# Minibinder mutations against a YfiR family protein

Target, a YfiR family protein from Burkholderiales: MTRLLTLLACLFALLPRTGDARAADALPEYRLKAAFLYNFALLTEWPAELGPTINLCVLGPDPFGEELDALQGRNVGRRVIGVRRLGFRDPASGCQMLYIAPSAMASLPRLLDALSGVPVLTVADSPDAAREGVAINMLPVQSKIGFEVNLRSARGAGLHLSSKLLRLAGNVYQ

Starting binder, 71 residues: SLEEEFEAEKERMREYFQEMMEDKLEAARENDDDDDLEEAEEDIREFLELGLKNLLDLMAELFRRALERQQ

Backbone model:
Amino acid sequence: MTRLLTLLACLFALLPRTGDARAADALPEYRLKAAFLYNFALLTEWPAELGPTINLCVLGPDPFGEELDALQGRNVGRRVIGVRRLGFRDPASGCQMLYIAPSAMASLPRLLDALSGVPVLTVADSPDAAREGVAINMLPVQSKIGFEVNLRSARGAGLHLSSKLLRLAGNVYQ
Amino acid sequence: SLEEEFEAEKERMREYFQEMMEDKLEAARENDDDDDLEEAEEDIREFLELGLKNLLDLMAELFRRALERQQ
Repeated sequence: MTRLLTLLACLFALLPRTGDARAADALPEYRLKAAFLYNFALLTEWPAELGPTINLCVLGPDPFGEELDALQGRNVGRRVIGVRRLGFRDPASGCQMLYIAPSAMASLPRLLDALSGVPVLTVADSPDAAREGVAINMLPVQSKIGFEVNLRSARGAGLHLSSKLLRLAGNVYQ
Repeated sequence: SLEEEFEAEKERMREYFQEMMEDKLEAARENDDDDDLEEAEEDIREFLELGLKNLLDLMAELFRRALERQQ
């Protein structure tokens, strides 16, 4: 009786607590990434001839949801963020910043060809995306969110990235 | 409560960025090949302070929207 109750109490103490403690320790990945997207927009020198909007576009299934919607209307200098989810008829060349979802990475070579010389800052969070020509790729670095930069791609788009952004990059592909 | 969770999440984000700041500054000091360590440290601080500010502003907007949904 007493030893059985003691063993049951120990087994109950070893069970993970349902929900809250583990959820409270987890950081929301796409909330952090949305904040990083906004940082990248603020630290990019955009062409002077652009209109009043920085179009922040999503190609493919949107992993951000309301985290990205909350960026709508935020300032980038004298311009404001306009959040767009690209439909099949929407050209990516109308974007200033383009997030490329993992499932859209299969189309990356065609996408980059279509954007050749167009000042669009491409961003992904997929394996090897910066090496494959995406200008900025977000990835885990020592259990935190980091990023890599393909500087050749950014220069090819006619974009200037701040030294503040480049110094934070884990790698810069020249 | 929603307010308590919001305040706890803000503190976790401050700690997250503080740790990232310390790691990046340490890496910069160890990998100093040359002349502009002070500029590198300033760039690191500015990026991460801007990132934290932007994140906290984003969280405040999401919290406001969550409160409105309770009404």

The site is mostly helical. Target L32, A35, F36, L43, F147, L165 and L168 offer nonpolar surface, bordered by the target's charged R31, E66, K144, K164 and R167. Two binder helices lie against it.

All structures and binding changes here are computed, not measured. Each candidate mutates the reference, meaning the best design so far.

## 1. I44T

Binder I44, in helix 2, rests against target L168. What I44T produces is much weaker predicted binding. T44 still reaches that leucine, but binder E39 loses its salt bridge to target R167, and binder D43 its hydrogen bond to target S163. A smaller, polar side chain probably suits this greasy spot poorly.

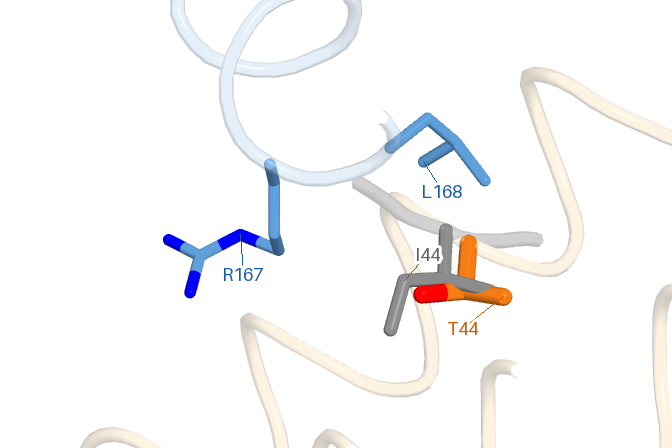
I44T beside target R167 and L168, with the old side chain gray, the new one orange and target residues blue. The close-ups each come from a single predicted structure, whose polar contacts are dashed; only those that persist from model to model count as bonds in the text.

## 2. D36W and R69A

In helix 2, binder D36 grazes target R167, and binder R69 forms a salt bridge with target E66. The modelled complex bearing both mutations is likely looser than the reference. Neither new residue holds a steady target contact. Losing charge complementarity may be the cost, though the two effects cannot be separated.

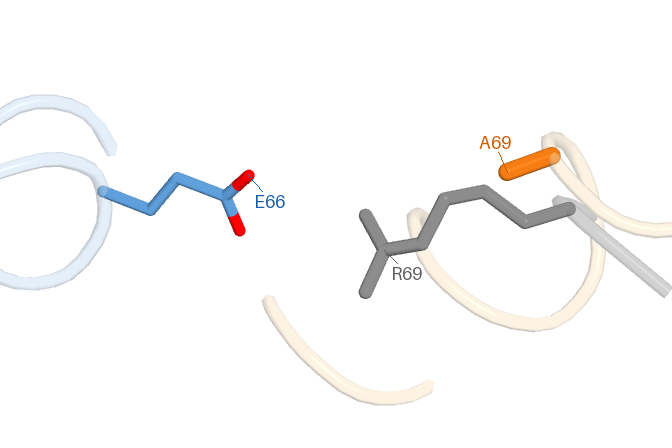
R69A beside target E66.

## 3. Y16F and E19D

In helix 1, binder Y16 lies against target L27, L32 and K144, and binder E19 pairs with that lysine. With Y16F and E19D, binding drops, per the model. F16 keeps both leucines but leaves the lysine, which D19 hardly reaches. The missing hydroxyl, the shorter acid or both could be responsible.

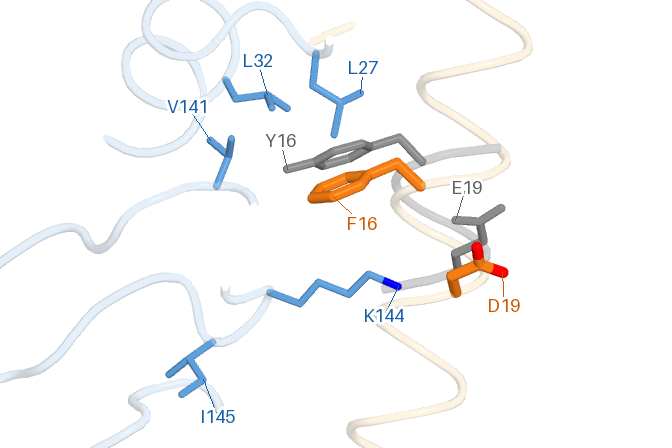
Y16F and E19D with target L27, L32, K144 and I145.

## 4. L55Y

Binder L55, in helix 2, touches target R31, L32 and A35. The predicted affinity of the L55Y variant comes out ahead, and it becomes the reference. Y55 meets the same residues, and its larger ring plausibly covers them better. Binder E61 also gains contact with target A70, and binder R65 a hydrogen bond to the target D69 backbone, while binder M20 leaves target F36.

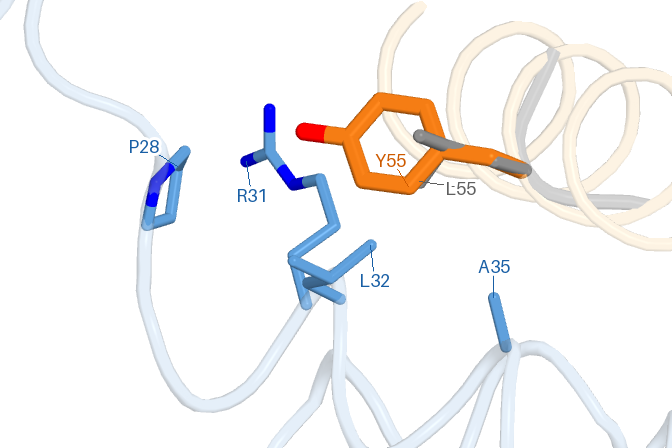
L55Y with target P28, R31, L32 and A35.

## 5. L58K and R65N

In helix 2, binder L58 sits against target R31 and A70, while binder R65 bonds to the target D69 backbone. The predicted consequence of L58K with R65N is greatly weakened binding. K58 retains only the alanine contact, N65 has no steady partner, and binder L50, D57 and E61 lose contacts too. A positive charge near target R31 may be unfavorable, but the lost hydrogen bond could also matter.

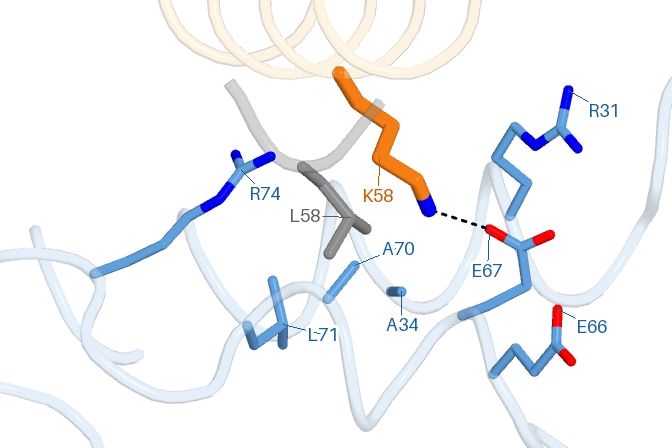
L58K with target R31, A34, A70 and R74.

## 6. K24H

Binder K24, in helix 1, touches target L168 and hydrogen-bonds to its backbone. Swapped into the reference, K24H does not appreciably alter predicted binding and is not kept. H24 preserves the packing without the bond, suggesting that the bond adds little.

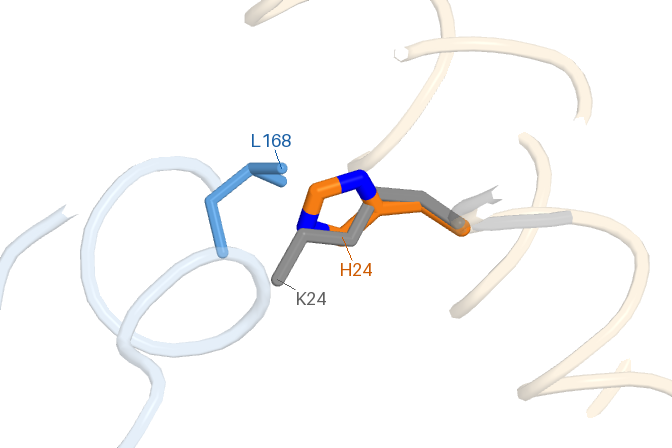
K24H beside target L168.

## 7. R12Y

Binder R12, in helix 1, lies against target D25 and bonds to its backbone. What R12Y produces is essentially unaltered predicted binding, so the reference stands. Y12 only brushes target L27, so the arginine's contacts seem dispensable.

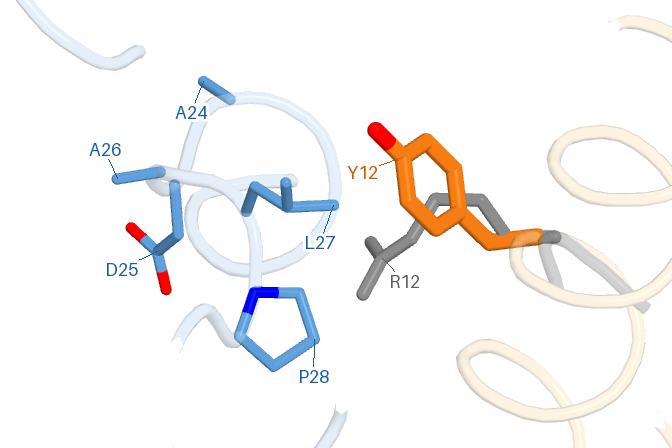
R12Y near target D25 and L27.

## 8. Y16I and R69Y

In this reference, binder Y16 touches target L27, L32 and K144 and also bonds to the target I145 backbone. Binder R69 pairs with target E66. The modelled complex bearing Y16I and R69Y is likely far looser. I16 keeps only target L27, and Y69 finds no lasting partner. Either loss may outweigh a new salt bridge between binder D23 and target K144.

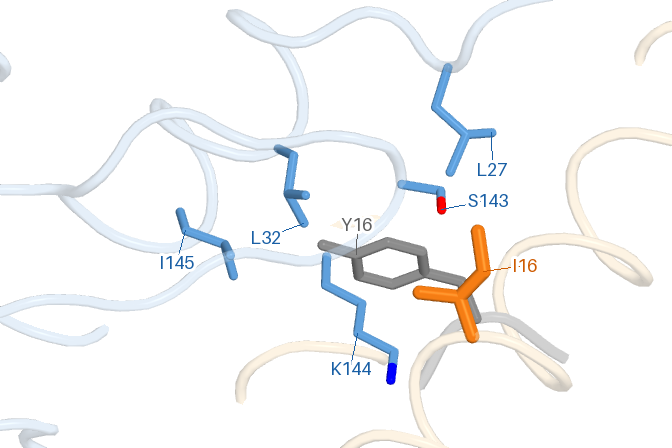
Y16I with target L27, L32, K144 and I145.

## 9. E9S and E61D

Binder E9, in helix 1, forms a salt bridge with target R31, and binder E61, in helix 2, touches target A70. With E9S and E61D, binding falls, according to the model. S9 loses steady contact, while D61 pairs with target R74. The new salt bridge apparently fails to repay the losses, though neither mutation is tested alone.

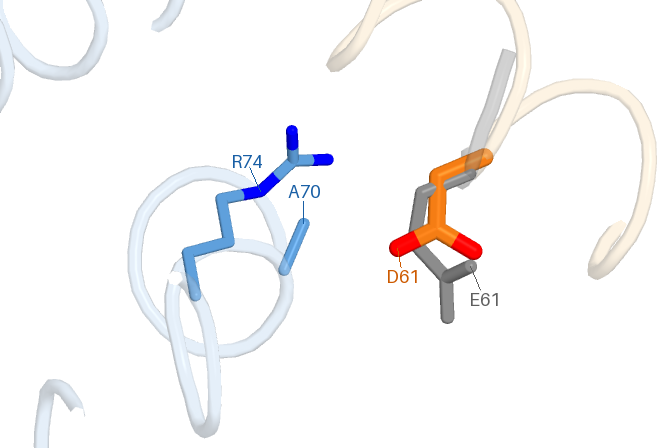
E61D with target A70 and R74.

## 10. Y16E

This mutation alone replaces binder Y16, which spans target L27, L32, K144 and the I145 backbone. The variant's predicted affinity comes out far behind the reference. E16 holds only target L27. An acid probably cannot replace a ring that covers nonpolar surface while presenting a hydroxyl for hydrogen bonding.

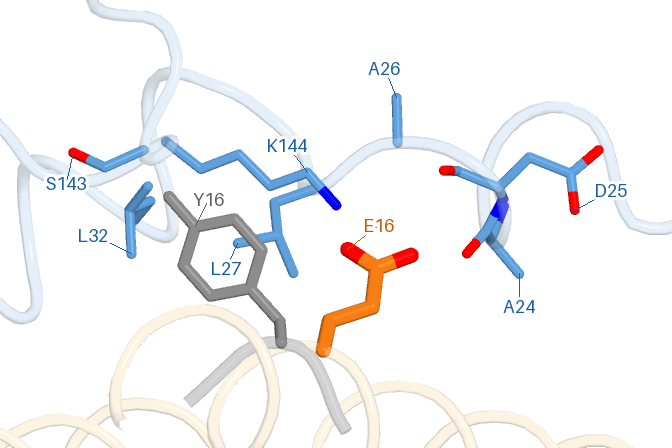
Y16E with target D25, L27, L32 and K144.

## 11. Y55V and L58F

Binder Y55 covers target R31, L32 and A35, and binder L58 meets target R31 and A70. The computed consequence of Y55V with L58F is sharply weakened binding. V55 loses target L32, whereas F58 keeps both partners. Hydrogen bonds to target I145 and R74 disappear, although binder Y16 finds the target V141 backbone. Valine may be too small, phenylalanine too bulky, or both.

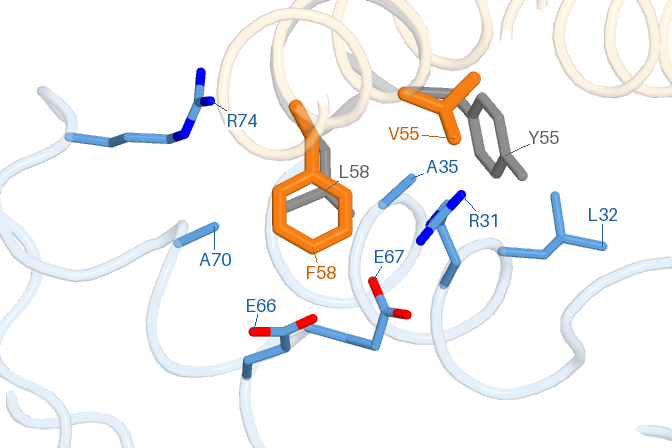
Y55V and L58F with target R31, L32, A35 and A70.

## 12. L62I

Binder L62, in helix 2, contacts target R31, E66, E67 and A70. Placed in the reference, L62I leaves predicted binding about level and is not adopted. I62 keeps all but target E66, so a similar aliphatic side chain appears sufficient.

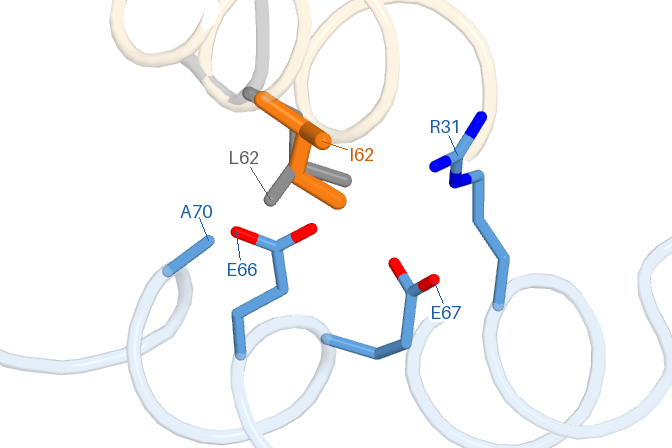
L62I with target R31, E66, E67 and A70.

## 13. R12N and M59Y

Binder R12 bonds to the target D25 backbone, and binder M59, in helix 2, skims target R31. What R12N and M59Y produce is much the same predicted binding, and neither is kept. N12 has no steady contact, while Y59 settles against target R31. Both positions may be tolerant, or their effects may cancel.

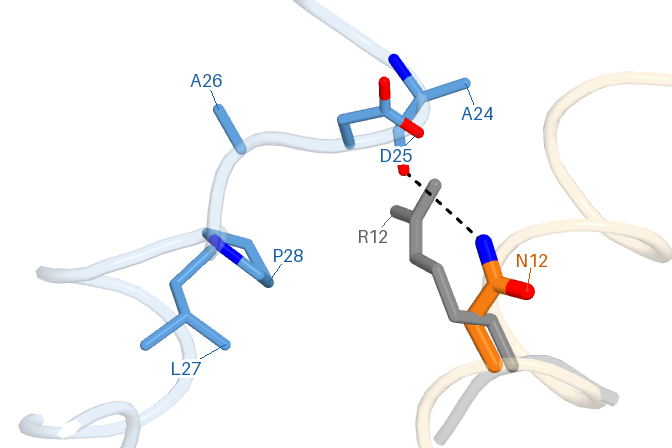
R12N near target D25, A26 and L27.

## 14. K24H and G51L

Binder K24 contacts target L168, and binder G51, in helix 2, scarcely reaches target N39. The modelled complex bearing K24H and G51L is likely tighter, and this candidate becomes the reference. H24 again keeps its packing without the hydrogen bond. L51 nestles against target A35, F36 and N39, with its backbone bonding to that asparagine. Since K24H alone is neutral, the gain probably comes from leucine filling space that glycine leaves empty.

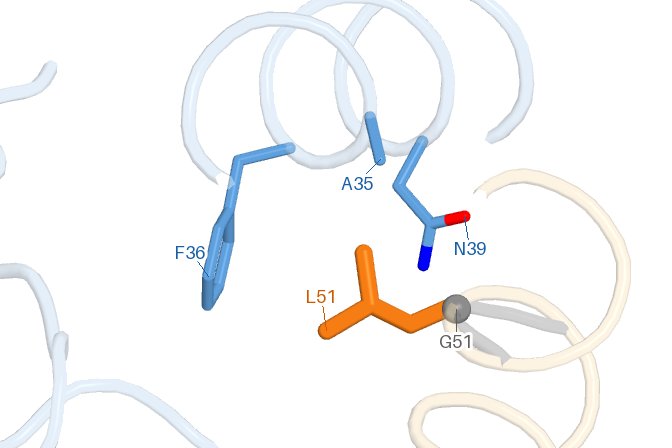
G51L with target A35, F36 and N39.

## 15. D43E and E61A

Binder D43, in helix 2, bonds to target S163, touches target K164 and pairs with target R167. Binder E61 meets target A70. With D43E and E61A, binding holds steady, per the model, and the reference stays. E43 reproduces the aspartate's contacts, while A61 merely grazes target R74, suggesting that the glutamate it replaces contributes little.

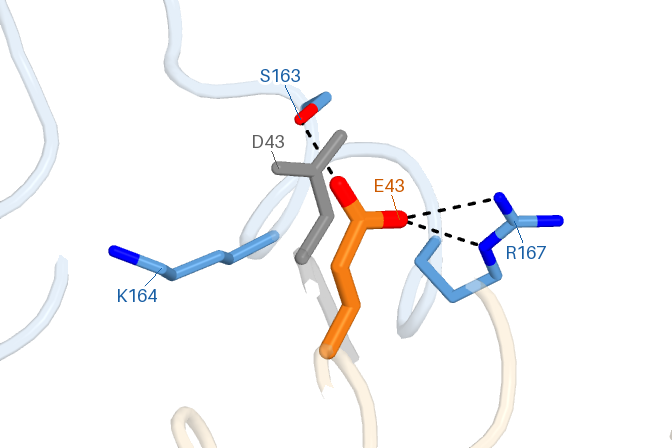
D43E with target S163, K164 and R167.

## 16. D43E and M59A

Binder D43 engages target S163, K164 and R167, while binder M59 lightly touches target R31. The predicted affinity with D43E and M59A comes out even, so neither carries forward. E43 keeps its partners and A59 remains marginal, consistent with a peripheral role for position 59.

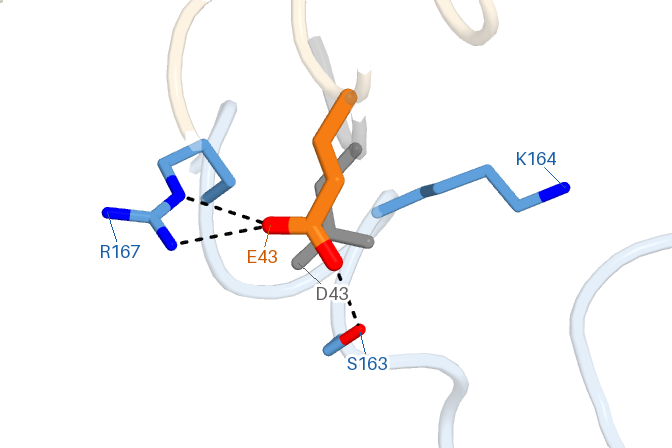
D43E facing target S163, K164 and R167.

## 17. D43E

Here only binder D43, the partner of target S163, K164 and R167, is mutated. The expected consequence of D43E is preserved binding, and the reference is retained. The hydrogen bond and salt bridge both survive, so either acid length seems to fit.

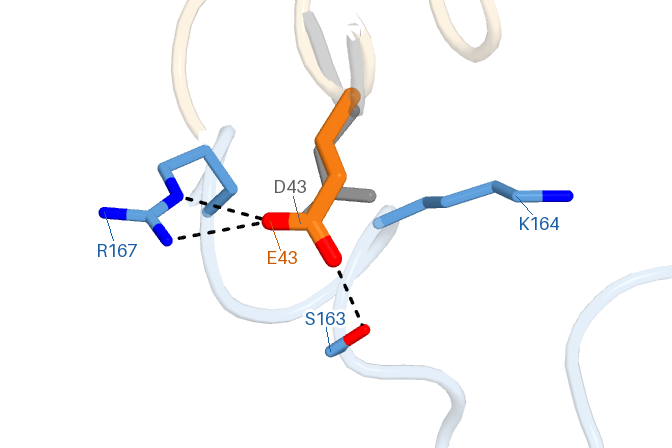
D43E alongside target S163, K164 and R167.

## The best design and what the target favors

The best design carries K24H, G51L and L55Y. It is predicted to bind better than the start, with a confidently modelled interface.

Final sequence: SLEEEFEAEKERMREYFQEMMEDHLEAARENDDDDDLEEAEEDIREFLELLLKNYLDLMAELFRRALERQQ

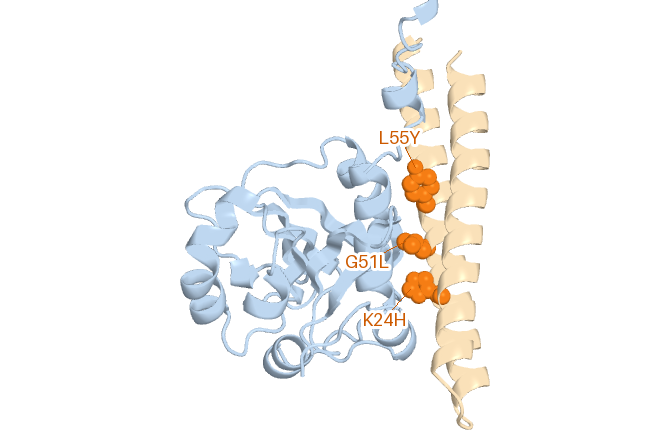
The final complex, with the target pale blue, the binder pale orange and side chains that differ from the start as orange spheres.

The predictions favor a well-filled nonpolar center: binder L51 against target A35 and F36, binder Y55 over target R31, L32 and A35, and binder Y16 reaching from target L27 and L32 to the I145 backbone. They also favor nonpolar binder I44 against target L168, and probably leucine at binder position 58. Binder F47 sits among target F36, F40, L43, F147, L165 and L168, and binder L50 and N54 contact target N39, but no candidate tests these three.

Around that center, the modelled interface pairs binder E9, E19, D43 and E46 with target R31, K144, R167 and K164 respectively, and binder R69 with target E66. Either acid serves at position 43, while support for the charges at 9, 19 and 69 comes only from paired mutations. Binder positions 12, 24, 59 and 62 appear to tolerate the replacements tried.

The predictions argue against an acid at binder position 16 and a small polar residue at 44. Less certainly, they also discourage other replacements for Y16, shrinking position 55, adding charge or bulk at 58, and removing the salt bridges at 9, 19 and 69.